The target is the large ribosomal subunit protein uL22 from Myxococcia.

Target sequence: MTEQKKPKREKAKAEARKQARQDGPVTARLQAARISARKVRVLADVVRGMPVGEAITVLSFQQRAGAPLLQRVLHSAVANADQRKLDIDQLVVADVQIDKAGVMRRHLPRAHGRATPIRKQLAHITVKLAAPAAE

Starting binder: SDEDEEIRVYIEILLFYKKKGDEEMFEYWFRRLKRFFKRRRERRGGEDEEEDKEILKGILNHN

Modelled complex:
Amino acid sequence: MTEQKKPKREKAKAEARKQARQDGPVTARLQAARISARKVRVLADVVRGMPVGEAITVLSFQQRAGAPLLQRVLHSAVANADQRKLDIDQLVVADVQIDKAGVMRRHLPRAHGRATPIRKQLAHITVKLAAPAAE
Amino acid sequence: SDEDEEIRVYIEILLFYKKKGDEEMFEYWFRRLKRFFKRRRERRGGEDEEEDKEILKGILNHN
């Protein structure tokens, strides 16, 4: 009659907390992508607000280096949405956030007689999918 | 500039849908470009209005 009982209330509270975490926008990230934030931001601005399927489609036409990276994040977001059992056809790219993630500096052993620093810009790409705003 | 590159992305998408004959998606992207130009004019005080009109005209007249 004791401690071994799991109160029904505690299980319901755990389910409510789990549900609340899953009610927000669907998010996916690509950290420290090997591209400058500037290059990705151009594409992010074009696709922001559009249905996620169309965003993926138009990025497939682009020859720009950021396009496959942004597509990869969008596909990850779609997979997360699918895992939540959301209808992908109802989702838009609600936000795309691009942050500088620093630079990758390489110090190479000197075989050439000089150390030219190679600075590879990195970016964090964050995508949020959500239903379009109600009118 | 970054805005010029964004305009190029819009143009590429618009011409793709025009060649495809997808009028619905062409109109969708045409509205997005016009909205982009409106925001750009607000930031720059209307300085680019003639350029914006020439770009839109070029898209409509493209073969």

All structures and effects on binding here are a prediction model's estimates, and none has been measured.

Trial 1 combines E6H, E12K, F16W and Y28W, and is predicted to bind far worse than the starting design, which remains the template. Binder E12 forms a salt bridge with target R64, so lysine there could turn attraction into repulsion. The tryptophans add bulk where the binder meets target F61 and M50, while histidine replaces an acid near target D45. The variant cannot be placed reliably, and no single substitution can be blamed.

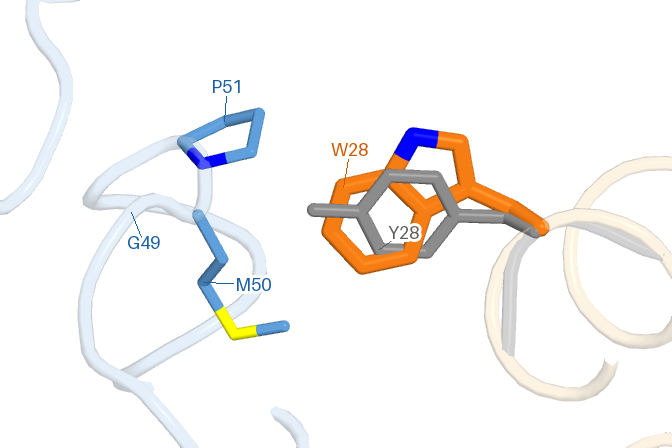
Y28W laid onto the template's pose near target G49, M50 and P51, with the old side chain gray, the new one orange and target residues blue. Each close-up shows one of several predicted models, with close polar atoms joined by dashes; the text follows the consensus of the predictions, so the two can differ.

Trial 2 makes E5L, Y10I, E12Q and I13L. The modelled interface deteriorates sharply, with no dependable pose. Binder E5 and E12 both pair with target R64, and neither leucine nor glutamine can supply their charge. That is a plausible cause, although the side chains next to target V46 and V58 change shape too.

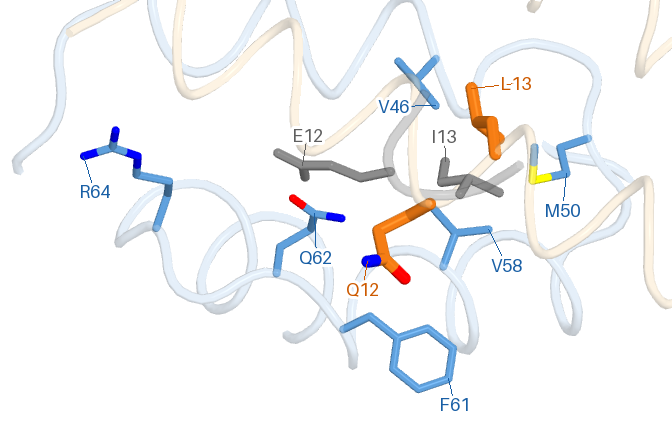
I13L and E12Q with target V46, M50, V58, F61, Q62 and R64.

Trial 3, D2E, leaves predicted binding about the same. Binder D2 lies against target R38 and forms a salt bridge with it. The longer glutamate still touches R38 and reaches target V42, but loses the bridge, so the gain and loss may cancel. The template keeps D2.

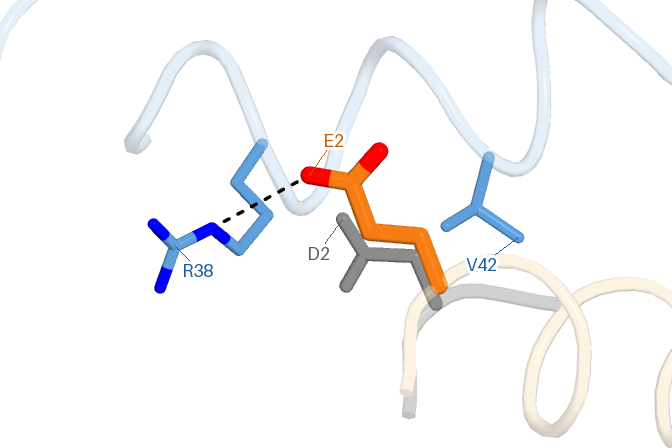
D2E beside target R38 and V42.

Trial 4, W29N, is predicted to boost binding greatly. The tryptophan, on the binder's second helix, covers target V46, M50 and V58 and hydrogen-bonds to target E54, whereas asparagine only grazes M50. Losing those contacts does not explain the gain. Perhaps the bulky ring hinders the way the helices settle: without it, binder D2 reaches target V42 and binder I13 meets target F61. This variant becomes the template.

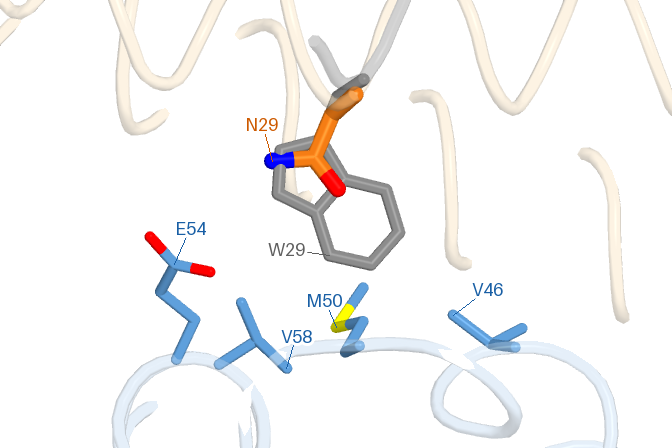
W29N among target V46, M50, E54 and V58.

In trial 5, D2T, E5V, R8I and V9M together are predicted to impair binding severely, and the binder's placement becomes uncertain. The set removes the salt bridges from binder D2 to target R38 and from binder E5 to target R64. It also puts a longer chain where binder V9 nestles against target L43, V46 and R64. Binder R8 only skims R64, but the individual effects cannot be separated.

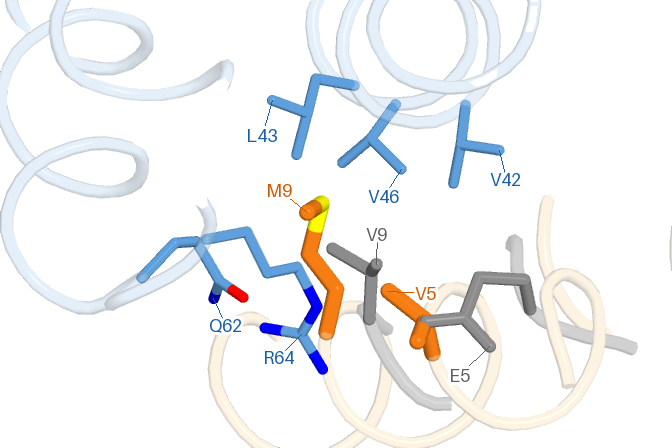
V9M and E5V with target V42, L43, V46, Q62 and R64.

Trial 6 introduces D2T, I13M, M25Q and Y28V, and is predicted to bind much more weakly. Besides giving up the charge opposite target R38, it swaps the branched binder I13, which rests on target V58 and F61, for a flexible methionine. It also removes the ring that touches target P51 and alters a marginal contact with target E54. With no trustworthy pose, the cause stays open.

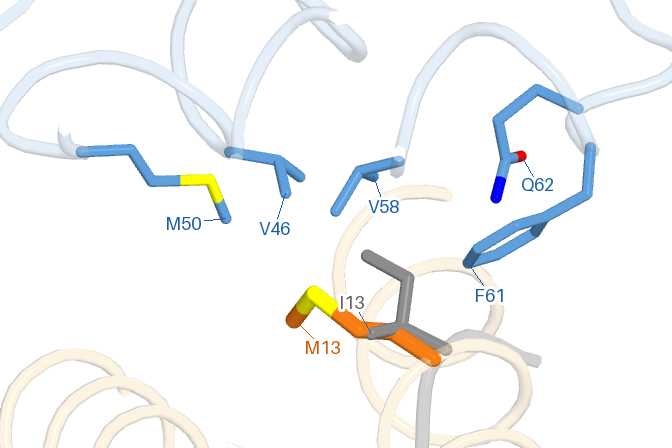
I13M with target V46, M50, V58, F61 and Q62.

With N29D in trial 7, the modelled interface deteriorates greatly. Aspartate is almost the same size as asparagine, but in place of a light touch on target M50 it brings a negative charge close to target E54. Repulsion is the likely explanation, so small size alone does not seem enough here. The template keeps N29.

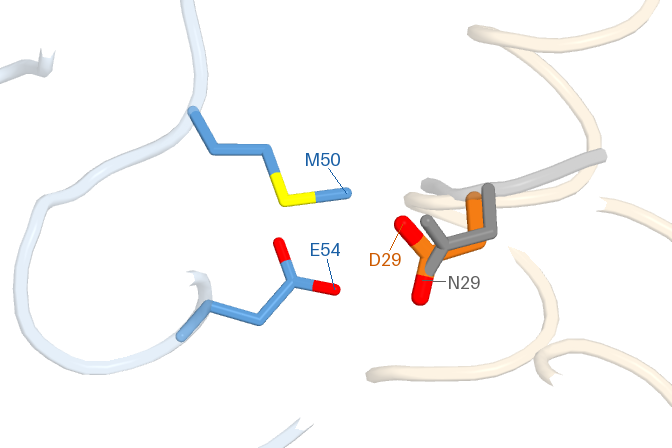
N29D near target M50 and E54.

Trial 8, V9K, is predicted to diminish binding drastically, leaving no convincing pose. On the binder's first helix, valine fits against target L43, V46 and R64. Lysine would push a long, charged chain into this largely nonpolar spot, next to an arginine of the same charge.

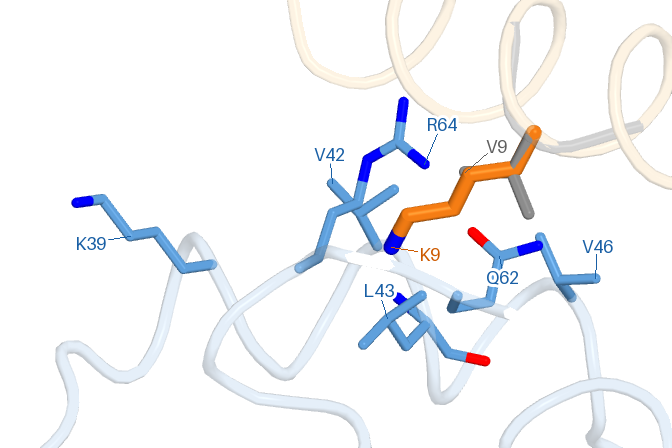
V9K laid onto the template's pose among target K39, V42, L43, V46, Q62 and R64.

Trial 9, E12I, is predicted to bind far worse, and the model cannot settle on a placement. Isoleucine has no way to replace the salt bridge to target R64. This lone substitution suggests that the acid matters, in keeping with trials 1 and 2, which also remove it.

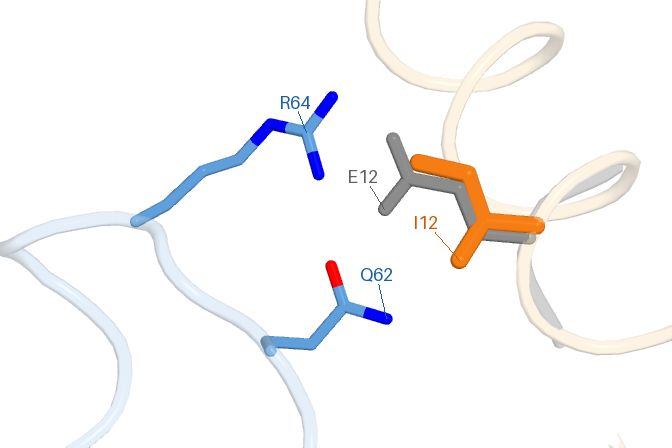
E12I laid onto the template's pose beside target Q62 and R64.

Trial 10 reverses a charge with E5K and is predicted to bind more weakly. Lysine keeps the contact with target V42, probably through its hydrocarbon stem, but loses the salt bridge to target R64 and sits near the positive target R38. Binder D2 also loses touch with V42. An acid seems the better match between these arginines, and E5 stays.

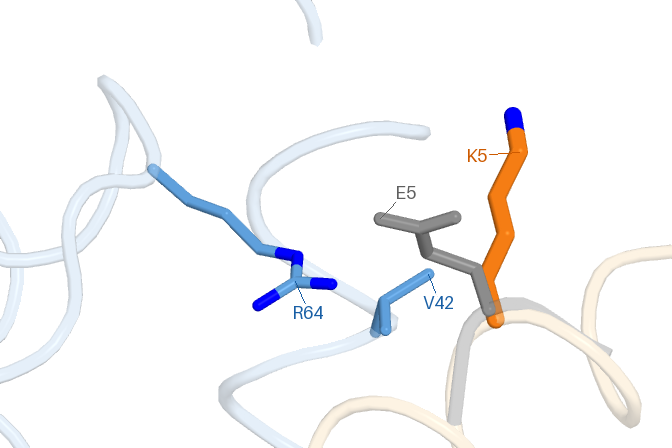
E5K with target V42 and R64.

Trial 11, V9Q, is predicted to impair binding heavily, with no reliable pose. Glutamine is neutral, so repulsion from target R64 cannot account for both this result and V9K. More likely, a long, polar side chain is a poor substitute for valine against target L43 and V46.

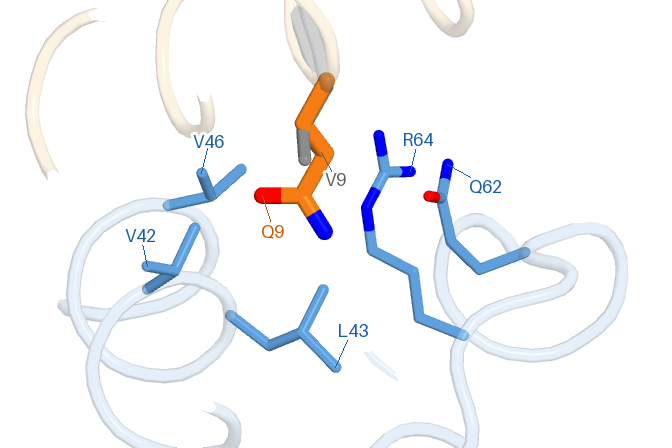
V9Q laid onto the template's pose among target V42, L43, V46, Q62 and R64.

Trial 12, E47L, makes no real difference to predicted binding. The position lies in a binder loop, where neither glutamate nor leucine keeps in contact with the target. The template is unchanged.

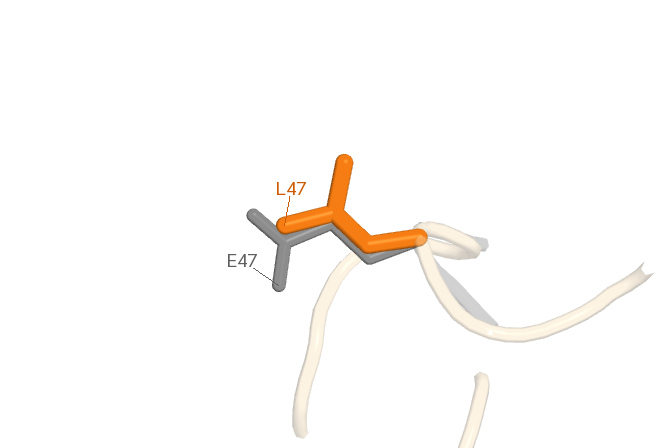
E47L, with no target residue close enough to be drawn.

In trial 13, F16E is predicted to improve binding. Glutamate touches target F61 as the phenylalanine does, and binder Y17 and K20 now meet that ring as well. Removing the bulky aromatic may let this end of the first helix gather around F61. Nothing in the contacts credits the new charge itself. The variant becomes the template, and its N29 hydrogen-bonds to target E54.

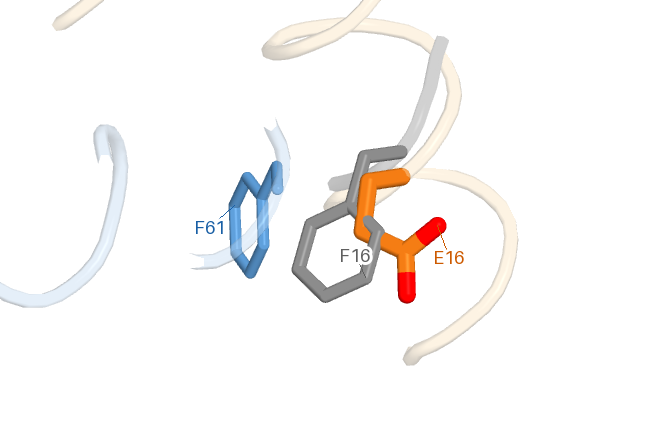
F16E beside target F61.

Trial 14 combines E6G, Y10M, I13L and N29R, and is predicted to bind much worse. In the template, binder E6 and Y10 lean on target V46, binder I13 sits on target V58 and F61, and binder N29 bonds to target E54. Glycine may loosen the helix, and arginine restores bulk at position 29. Either could hurt, but the substitutions come together and the resulting pose is too uncertain to interpret.

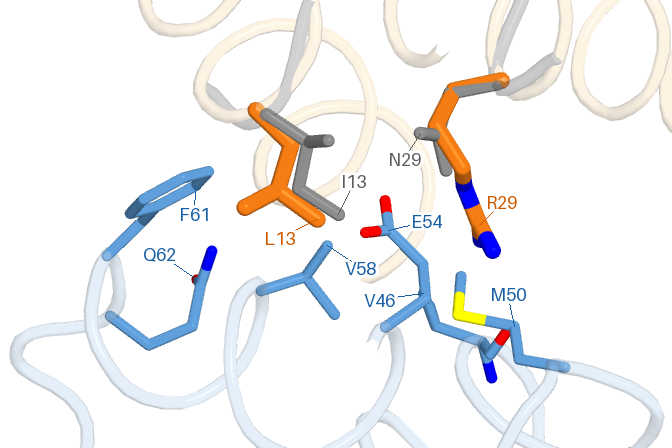
I13L and N29R laid onto the template's pose with target V46, M50, E54, V58, F61 and Q62.

Trial 15 makes E6V, F37M, D48G and N63Q, and the modelled interface improves. Binder E6 touches target V46 but holds its charge near the acidic target D45. Valine removes that mismatch and makes a nonpolar contact with target V42 instead. The other positions have no lasting target contact before or after, so E6V is the likeliest contributor, though it is never tested alone. All four substitutions enter the template.

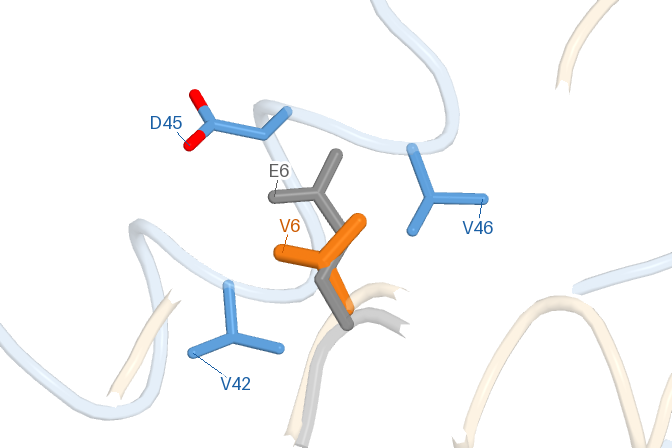
E6V with target V42, D45 and V46.

Trial 16, D2N, is predicted to bind about as well as the template. Asparagine gives up the salt bridge to target R38 and only brushes target R38, V42 and D45. Together with D2E, this suggests that the bridge near the binder's tip is dispensable. D2 stays.

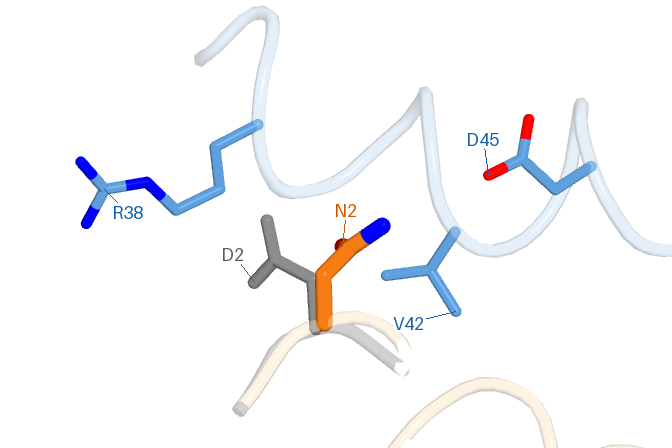
D2N near target R38, V42 and D45.

With V9I in trial 17, predicted binding is essentially unchanged. Isoleucine keeps the contacts with target V46 and R64 and trades target L43 for V42. Unlike lysine and glutamine, it preserves valine's branched, nonpolar character, which probably explains the tolerance. The template retains V9.

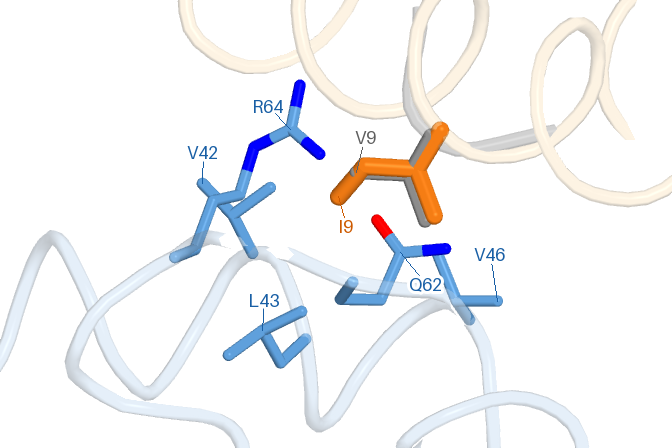
V9I among target V42, L43, V46, Q62 and R64.

Trial 18, K20M, neither boosts nor diminishes predicted binding appreciably. Lysine lies against target F61, while methionine only skims it. Being more hydrophobic evidently adds little at this position, and K20 stays.

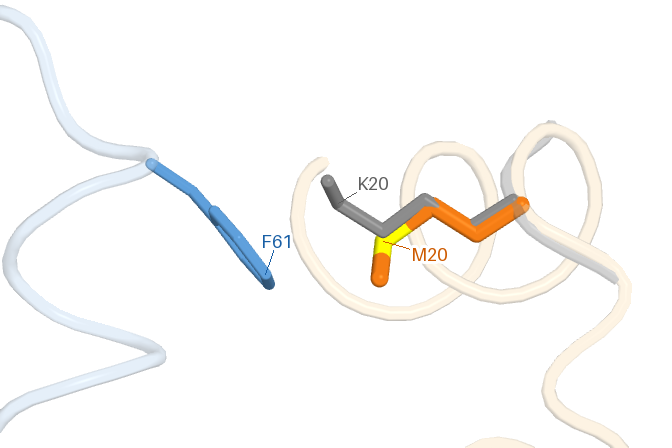
K20M beside target F61.

The best design overall is the one from trial 15, carrying E6V, F16E, W29N, F37M, D48G and N63Q. It has a confidently modelled interface and is predicted to bind far more tightly than the starting binder.

Final binder: SDEDEVIRVYIEILLEYKKKGDEEMFEYNFRRLKRFMKRRRERRGGEGEEEDKEILKGILNHQ

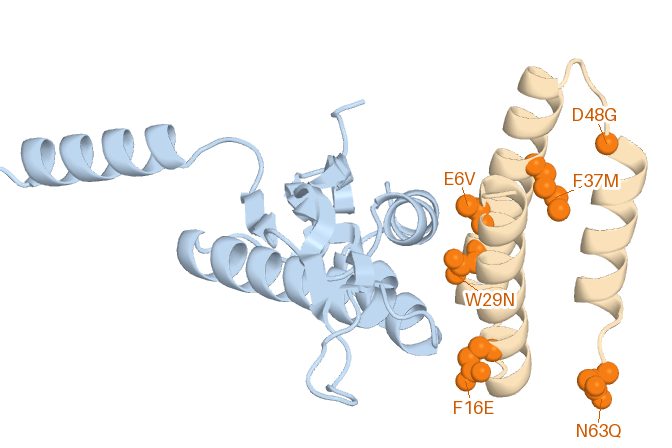
The whole final complex, with the target pale blue, the binder pale orange and the side chains that differ from the start as orange spheres.

The predictions favor a binder whose first helix lays compact nonpolar side chains along target V42, L43, V46 and V58. Binder position 9 suits valine or isoleucine, with V6, Y10 and I13 alongside in the best design. Acids at binder positions 5 and 12 pair with target R64 and are worth keeping, while the charge at position 2 appears optional.

Around target F61, the models prefer glutamate to phenylalanine at binder position 16, with Y17 and K20 sharing the ring. On the second helix they favor a small, neutral asparagine at position 29, which joins Y17 in hydrogen-bonding to target E54. Binder R32 bonds to the backbone of target V46 and R48, though it is never varied.

The predictions argue against long polar side chains at binder position 9, lysine at 5, loss of the acid at 12, and tryptophan or aspartate at 29. More tentatively, they also disfavor an acid at position 6, next to target D45.